The helical surface of profilin targeted here posed a mixed chemical problem. Leucines, a valine and tyrosines lay among charged side chains and exposed backbone, so a binder had to cover greasy patches while accommodating their polar neighbours.

Profilin sequence: MSHLQNLLLDTLLGTKHVDSAALIKLQERSLCVASPGFSMMPHDIRTLVNGFAKNPLQTRREGLYFKEKDYKCIRADDYSLYAKNENTGVVVVKTHLYLLVATYIEGMYPSVCVEATEKLGEYLRRKGN

The starting design, a two-helix minibinder of 63 residues: ERRRLEREFRRARRDFSDAAIRLFRAVGFDDDDPDEEEVRRHRGIAAEAQRGFAEAEDRLRRA

Co-folded model of the target and the binder:
Amino acid sequence: MSHLQNLLLDTLLGTKHVDSAALIKLQERSLCVASPGFSMMPHDIRTLVNGFAKNPLQTRREGLYFKEKDYKCIRADDYSLYAKNENTGVVVVKTHLYLLVATYIEGMYPSVCVEATEKLGEYLRRKGN
Amino acid sequence: ERRRLEREFRRARRDFSDAAIRLFRAVGFDDDDPDEEEVRRHRGIAAEAQRGFAEAEDRLRRA
Repeated sequence: MSHLQNLLLDTLLGTKHVDSAALIKLQERSLCVASPGFSMMPHDIRTLVNGFAKNPLQTRREGLYFKEKDYKCIRADDYSLYAKNENTGVVVVKTHLYLLVATYIEGMYPSVCVEATEKLGEYLRRKGN
Repeated sequence: ERRRLEREFRRARRDFSDAAIRLFRAVGFDDDDPDEEEVRRHRGIAAEAQRGFAEAEDRLRRA
């Protein structure tokens, strides 16, 4: 599935402050859908999932090595993980069944990326997803 | 003036986000048989909101 999941990602990209986005199935630790050109190795998926398995202080201390870049964690809690490397960043929001991933690059407003991703994550959680 | 444009940018961002959520509800994330007319209507509303958001950003950038 399909065009619905792509619609979710298209609205993130439609903000013009999200460079790439993906939906990950938590139980299977697999990529469900991703924006064009965005791919993740199995170890990248494990990195994101494991970022929520640690306590927040440990995650902030260790940072995040994702897609060949070292990101500094700027927020970590049970449902959200924000990390950045210079003018690029990754925003991960956890729902019951998924991780919602969005990235931004230079020229994009991180706050817009965060708000859009969090709002979509909240919607999925309310639906039981 | 800039503060007004910032408020307009935030409002337009919120309106697009709300329109996107209404579109998701019409499509139904876990429902395979949506009302095609409602989906088309909400897709149009979300598209207009997206354009408004882009315009508000452009105005703010020029300020």

All structures and outcomes were computed, not measured. Each candidate added one mutation to the best design so far, called the reference, and was compared with it.

## Candidate 1: Q50R

Gln50, on the binder's second helix, formed a hydrogen bond with the backbone of profilin's Gly14. With arginine there, predicted affinity was lower, and the starting design remained the reference. The complex could not be modelled reliably, but the longer side chain may have been unable to preserve that bond.

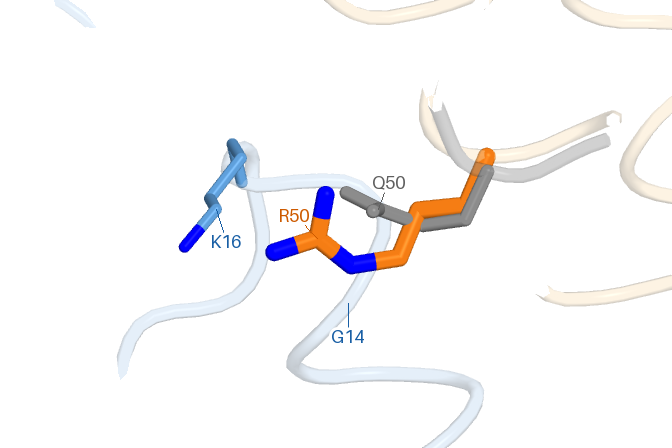
Q50R near profilin's Gly14 and Lys16, with the old side chain gray, the new one orange and target residues blue. In every panel, a dashed line is a polar contact in that particular model; the discussion ignores those that don't recur across predictions.

## Candidate 2: R25F

On the first helix, Arg25 rested against profilin's Tyr123. Phenylalanine lowered predicted affinity and was not kept. Pairing aromatic rings can be favorable, but no dependable binding arrangement emerged to show what happened here.

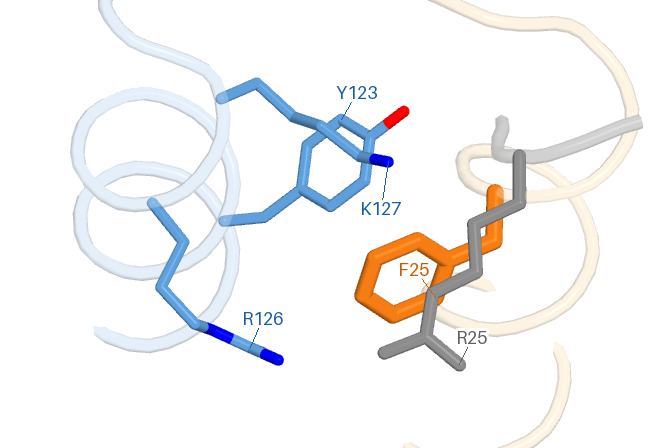
R25F beside profilin's Tyr123, Arg126 and Lys127.

## Candidate 3: R25E

The same arginine, lying against the target's Tyr123, became glutamate. Predicted affinity was far higher, and this candidate became the reference. Glu25 formed a salt bridge with profilin's Lys127. With the target's Arg126 also nearby, reversing the charge probably turned repulsion into attraction.

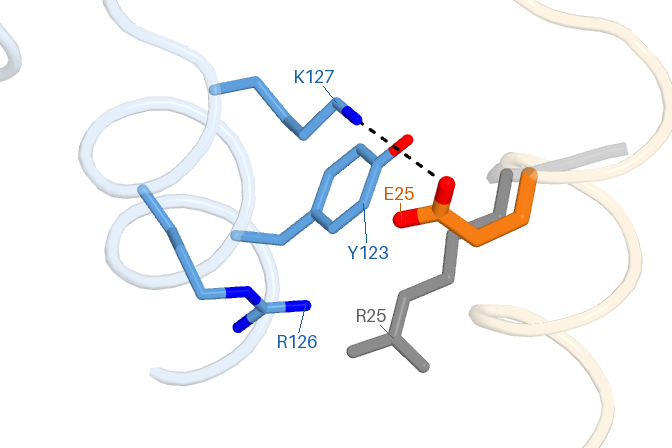
R25E with the target's Tyr123, Arg126 and Lys127.

## Candidate 4: F29L

Phe29, in the binder's loop, touched profilin's Met1, Leu4, Tyr123, Lys127 and Asn129. Leucine gave lower predicted affinity, so phenylalanine stayed. Of those partners, Leu29 retained only Leu4 and Lys127. Its branched shape may have fitted poorly, although lost contact alone need not have caused the decline.

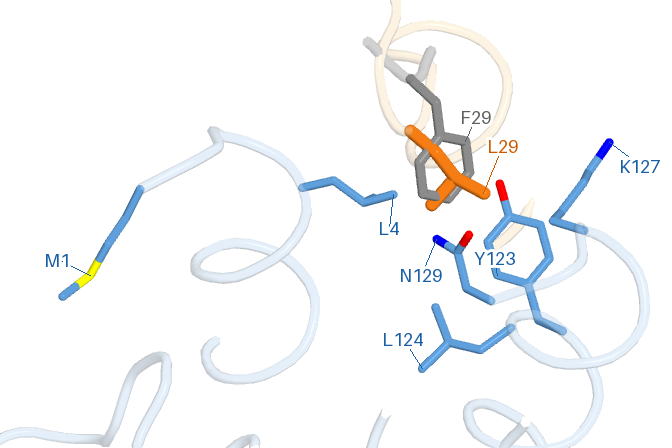
F29L among profilin's Met1, Leu4, Tyr123, Lys127 and Asn129.

## Candidate 5: E57D

Glu57, on the second helix, lay against profilin's His17 and hydrogen-bonded to it. Shortening it to aspartate lowered predicted affinity, and the mutation was dropped. Asp57 kept both interactions, but the binder's Arg61 left the target's Tyr109 and bonded to His17. The cost may have come from that rearrangement.

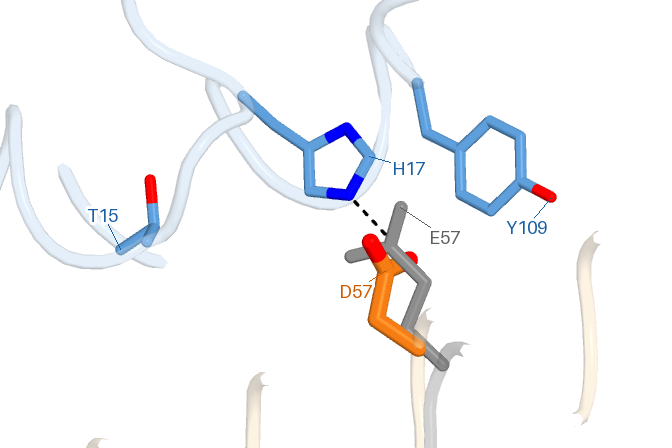
E57D near profilin's Thr15, His17 and Tyr109.

## Candidate 6: F29N

Small, polar asparagine replaced the loop's Phe29, which bridged residues near both ends of the profilin chain. Predicted affinity was about the same, and the reference stood. Asn29 made no stable target contact, while the binder's Val27 gained one with profilin's Leu7. The ring thus appeared dispensable, though the contacts did not explain why asparagine fared better than leucine.

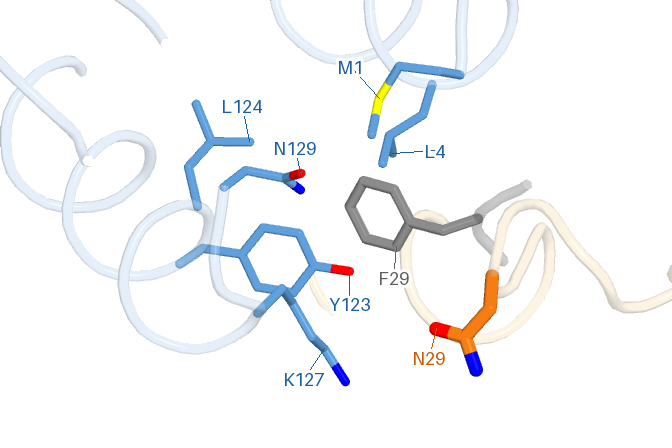
F29N with the target's Met1, Leu4, Tyr123, Lys127 and Asn129.

## Candidate 7: V27M

Val27, late in the first helix, only grazed profilin's Leu4 and Leu7. Methionine made predicted affinity far lower and was discarded. Met27 reached the target's Asn6, while the binder's Phe16, Leu23 and Phe24 lost contact with profilin's Thr11, Leu7 and Leu8, respectively. The longer side chain probably disturbed the seating of the helix.

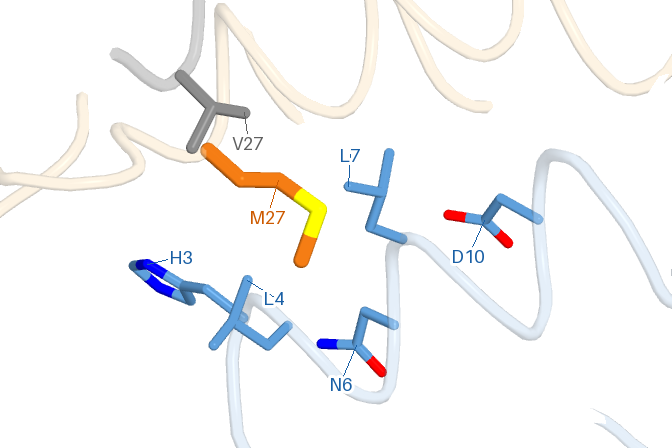
V27M beside profilin's Leu4, Asn6 and Leu7.

## Candidate 8: A54Y

Ala54, on the second helix, scarcely reached profilin's Lys16. Tyrosine brought higher predicted affinity and joined Glu25 in the reference. It lay against the target's Gly14 and Lys16 and hydrogen-bonded to the Gly14 backbone, plausibly filling unused space while adding a polar anchor. Elsewhere, Glu25 gained a salt bridge to profilin's Arg126, and the binder's Phe16 and Ala20 lost some packing.

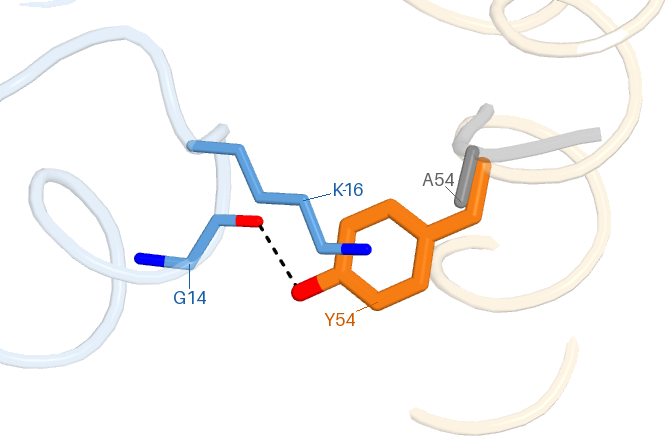
A54Y next to profilin's Gly14 and Lys16.

## Candidate 9: F16S

Phe16, on the first helix, now touched only profilin's Thr11. Serine left predicted affinity essentially unchanged and was not adopted. Ser16 had no lasting contact with the target, suggesting that the ring contributed little in this reference.

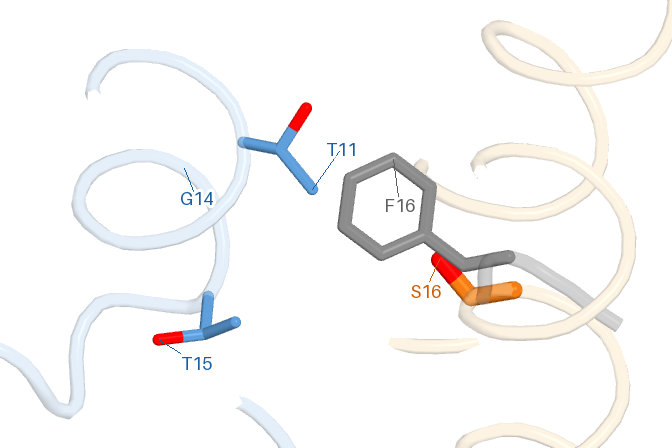
F16S near the target's Thr11, Gly14 and Thr15.

## Candidate 10: R61E

Arg61, on the second helix, hydrogen-bonded to the backbone of profilin's Gly107 and leaned on its Tyr109. Predicted affinity was lower with glutamate, so arginine was retained. Glu61 merely brushed Tyr109. A likely reason was that a carboxylate has less reach and cannot donate a hydrogen bond to a backbone carbonyl.

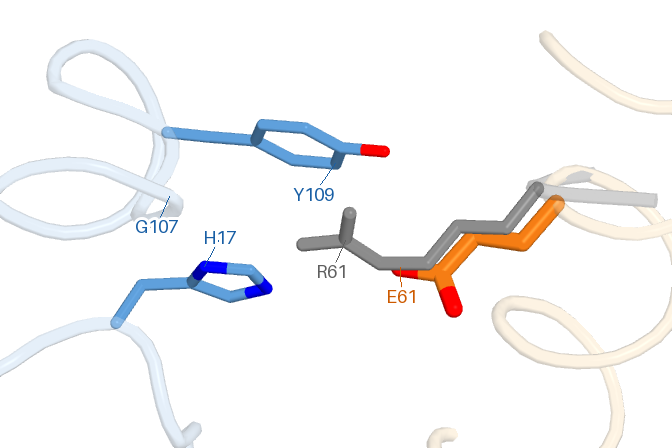
R61E with profilin's His17, Gly107 and Tyr109.

## Candidate 11: E25Y

Tyrosine replaced Glu25, then paired with profilin's Arg126. The result was lower predicted affinity, and glutamate stayed. Tyr25 settled against the target's Tyr123 and Lys127, while the binder's Phe29 lost contact with that lysine. The new packing apparently could not make up for the missing negative charge.

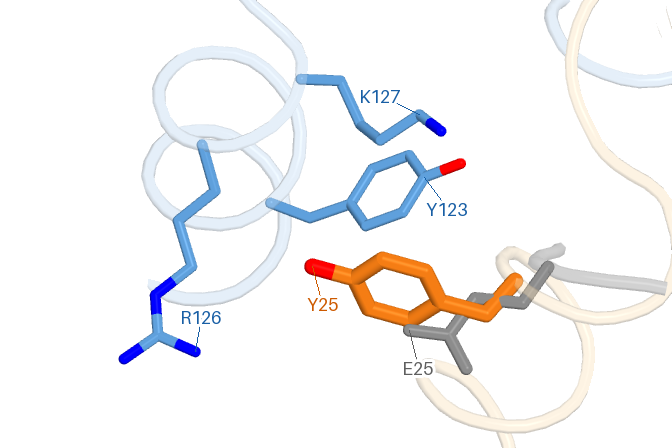
E25Y beside profilin's Tyr123, Arg126 and Lys127.

## Candidate 12: E25I

Glu25, with its salt bridge to the target's Arg126, was next exchanged for isoleucine. Predicted affinity was far lower, leaving the reference in place. No trustworthy model of the complex resulted, but a branched hydrocarbon offered neither charge nor hydrogen bonding and probably suited this basic patch poorly.

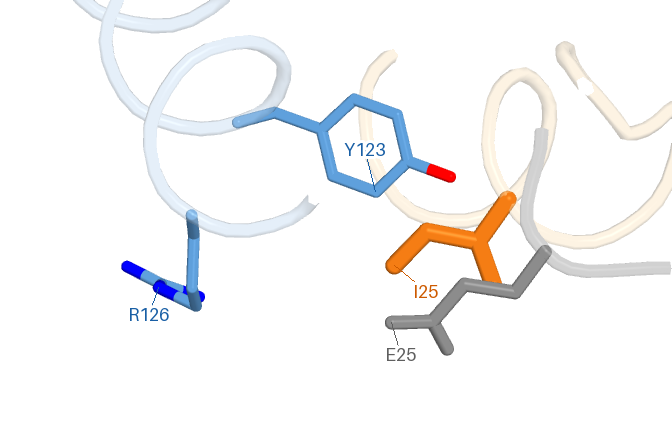
E25I near the target's Tyr123 and Arg126.

## Candidate 13: Y54N

The binder's Tyr54 covered profilin's Gly14 and Lys16 and bonded to the Gly14 backbone. Asparagine gave far lower predicted affinity and was rejected. The binder's placement became uncertain. Although asparagine can form hydrogen bonds, it presumably lacked, like alanine, the reach and broad surface of tyrosine.

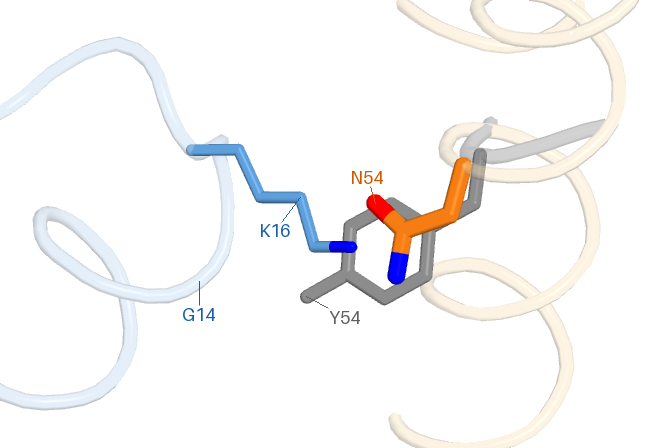
Y54N with profilin's Gly14 and Lys16.

## Candidate 14: E57F

Phenylalanine took the place of Glu57, the hydrogen-bond partner of profilin's His17. Predicted affinity came out far lower, and Glu57 was kept. The ring touched the target's His17 and Tyr109 without that bond, and the binder's Arg61 lost its hold on profilin's Gly107 and Tyr109. As with aspartate, disturbing Arg61 may have contributed.

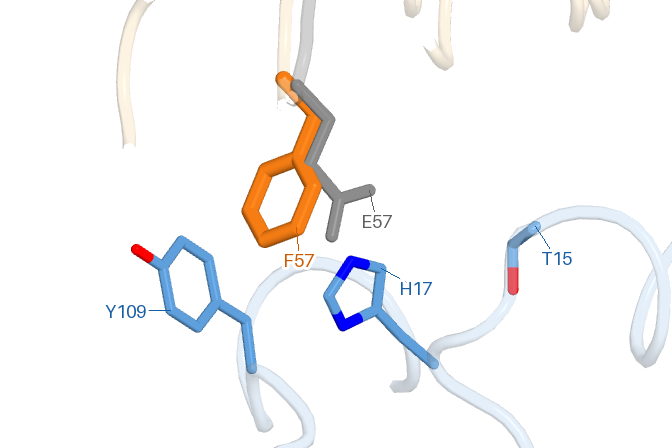
E57F among the target's Thr15, His17 and Tyr109.

## Candidate 15: F53W

Phe53, on the second helix, sat against profilin's Thr15. Enlarging it to tryptophan lowered predicted affinity, so the reference held. Trp53 kept that contact and also reached the target's Val112, but its bulk may have hindered the fit of neighbouring residues.

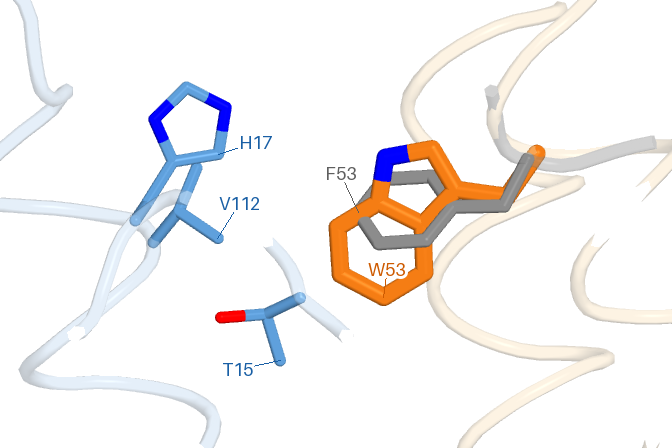
F53W near profilin's Thr15, His17 and Val112.

## Candidate 16: F53M

The same phenylalanine, against the target's Thr15, became methionine. Predicted affinity was far higher, and Met53 entered the reference. It only skimmed profilin's Gly14 and Thr15, and the binder's Glu25 lost its salt bridge to the target's Arg126, so the contacts did not explain the gain. Possibly a slimmer, flexible side chain relieved crowding.

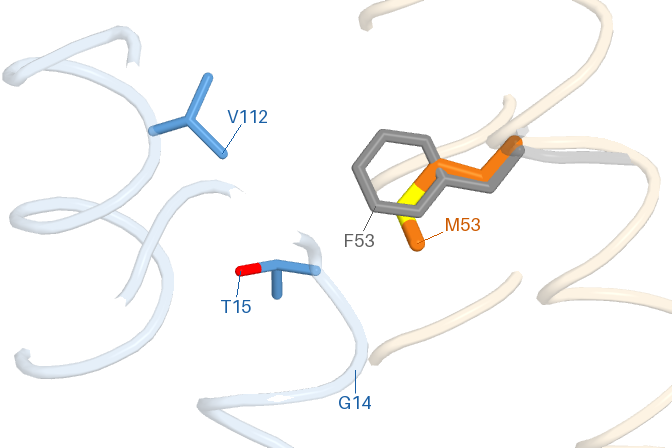
F53M beside profilin's Gly14, Thr15 and Val112.

## Candidate 17: F9L

Phe9, on the first helix, nestled against profilin's Tyr109 and Val112. With leucine, predicted affinity was lower, and the mutation was set aside. Leu9 made no persistent target contact, and the binder's Arg13, Glu57 and Arg61 each lost an interaction, including the salt bridge from Arg13 to profilin's Glu115. The ring probably steadied this end of the interface.

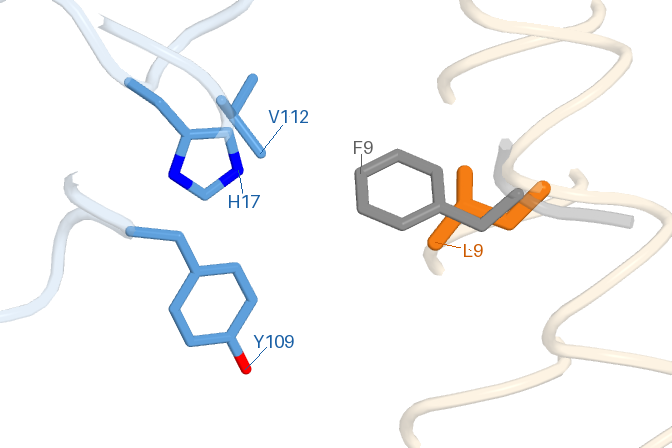
F9L with the target's His17, Tyr109 and Val112.

## What the predictions favored

The best design carried R25E, F53M and A54Y. Its interface was confidently modelled, and its predicted affinity was far higher than that of the starting design.

Its sequence: ERRRLEREFRRARRDFSDAAIRLFEAVGFDDDDPDEEEVRRHRGIAAEAQRGMYEAEDRLRRA

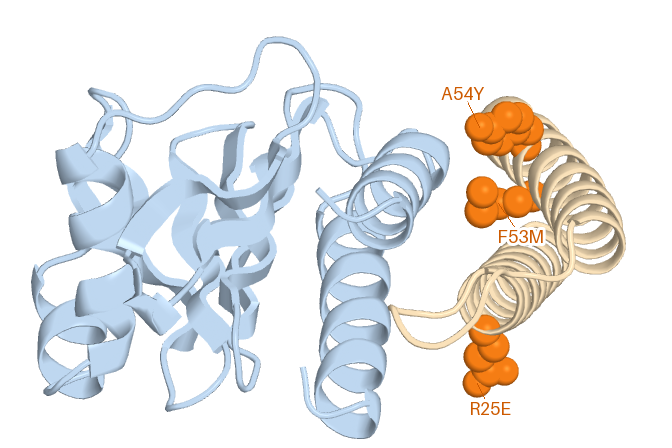
The whole final complex, with profilin pale blue, the binder pale orange and the side chains changed by R25E, F53M and A54Y as orange spheres.

On the binder's first helix, the predictions favored an aromatic ring at position 9 and glutamate at 25, near profilin's Arg126 and Lys127, although no particular salt bridge from that glutamate persisted. The binder's Phe24 covered a leucine-rich patch, while its Arg13 and Asp18 paired with the target's Glu115 and Lys119. These last three binder positions were never varied, so their importance was inferred from structure alone.

On the second helix, the predictions favored flexible methionine at 53 amid well-placed hydrogen bonds: Gln50 and Tyr54 to the backbone of profilin's Gly14, Glu57 to its His17, and Arg61 to the backbone of its Gly107.

Binder positions 16 and 29 each tolerated a small polar residue, though leucine at 29 was unfavorable. The predictions argued against arginine, aromatics or isoleucine at 25, extra bulk at 27 or 53, small residues at 54, and replacements that altered the reach or chemistry of 50, 57 or 61.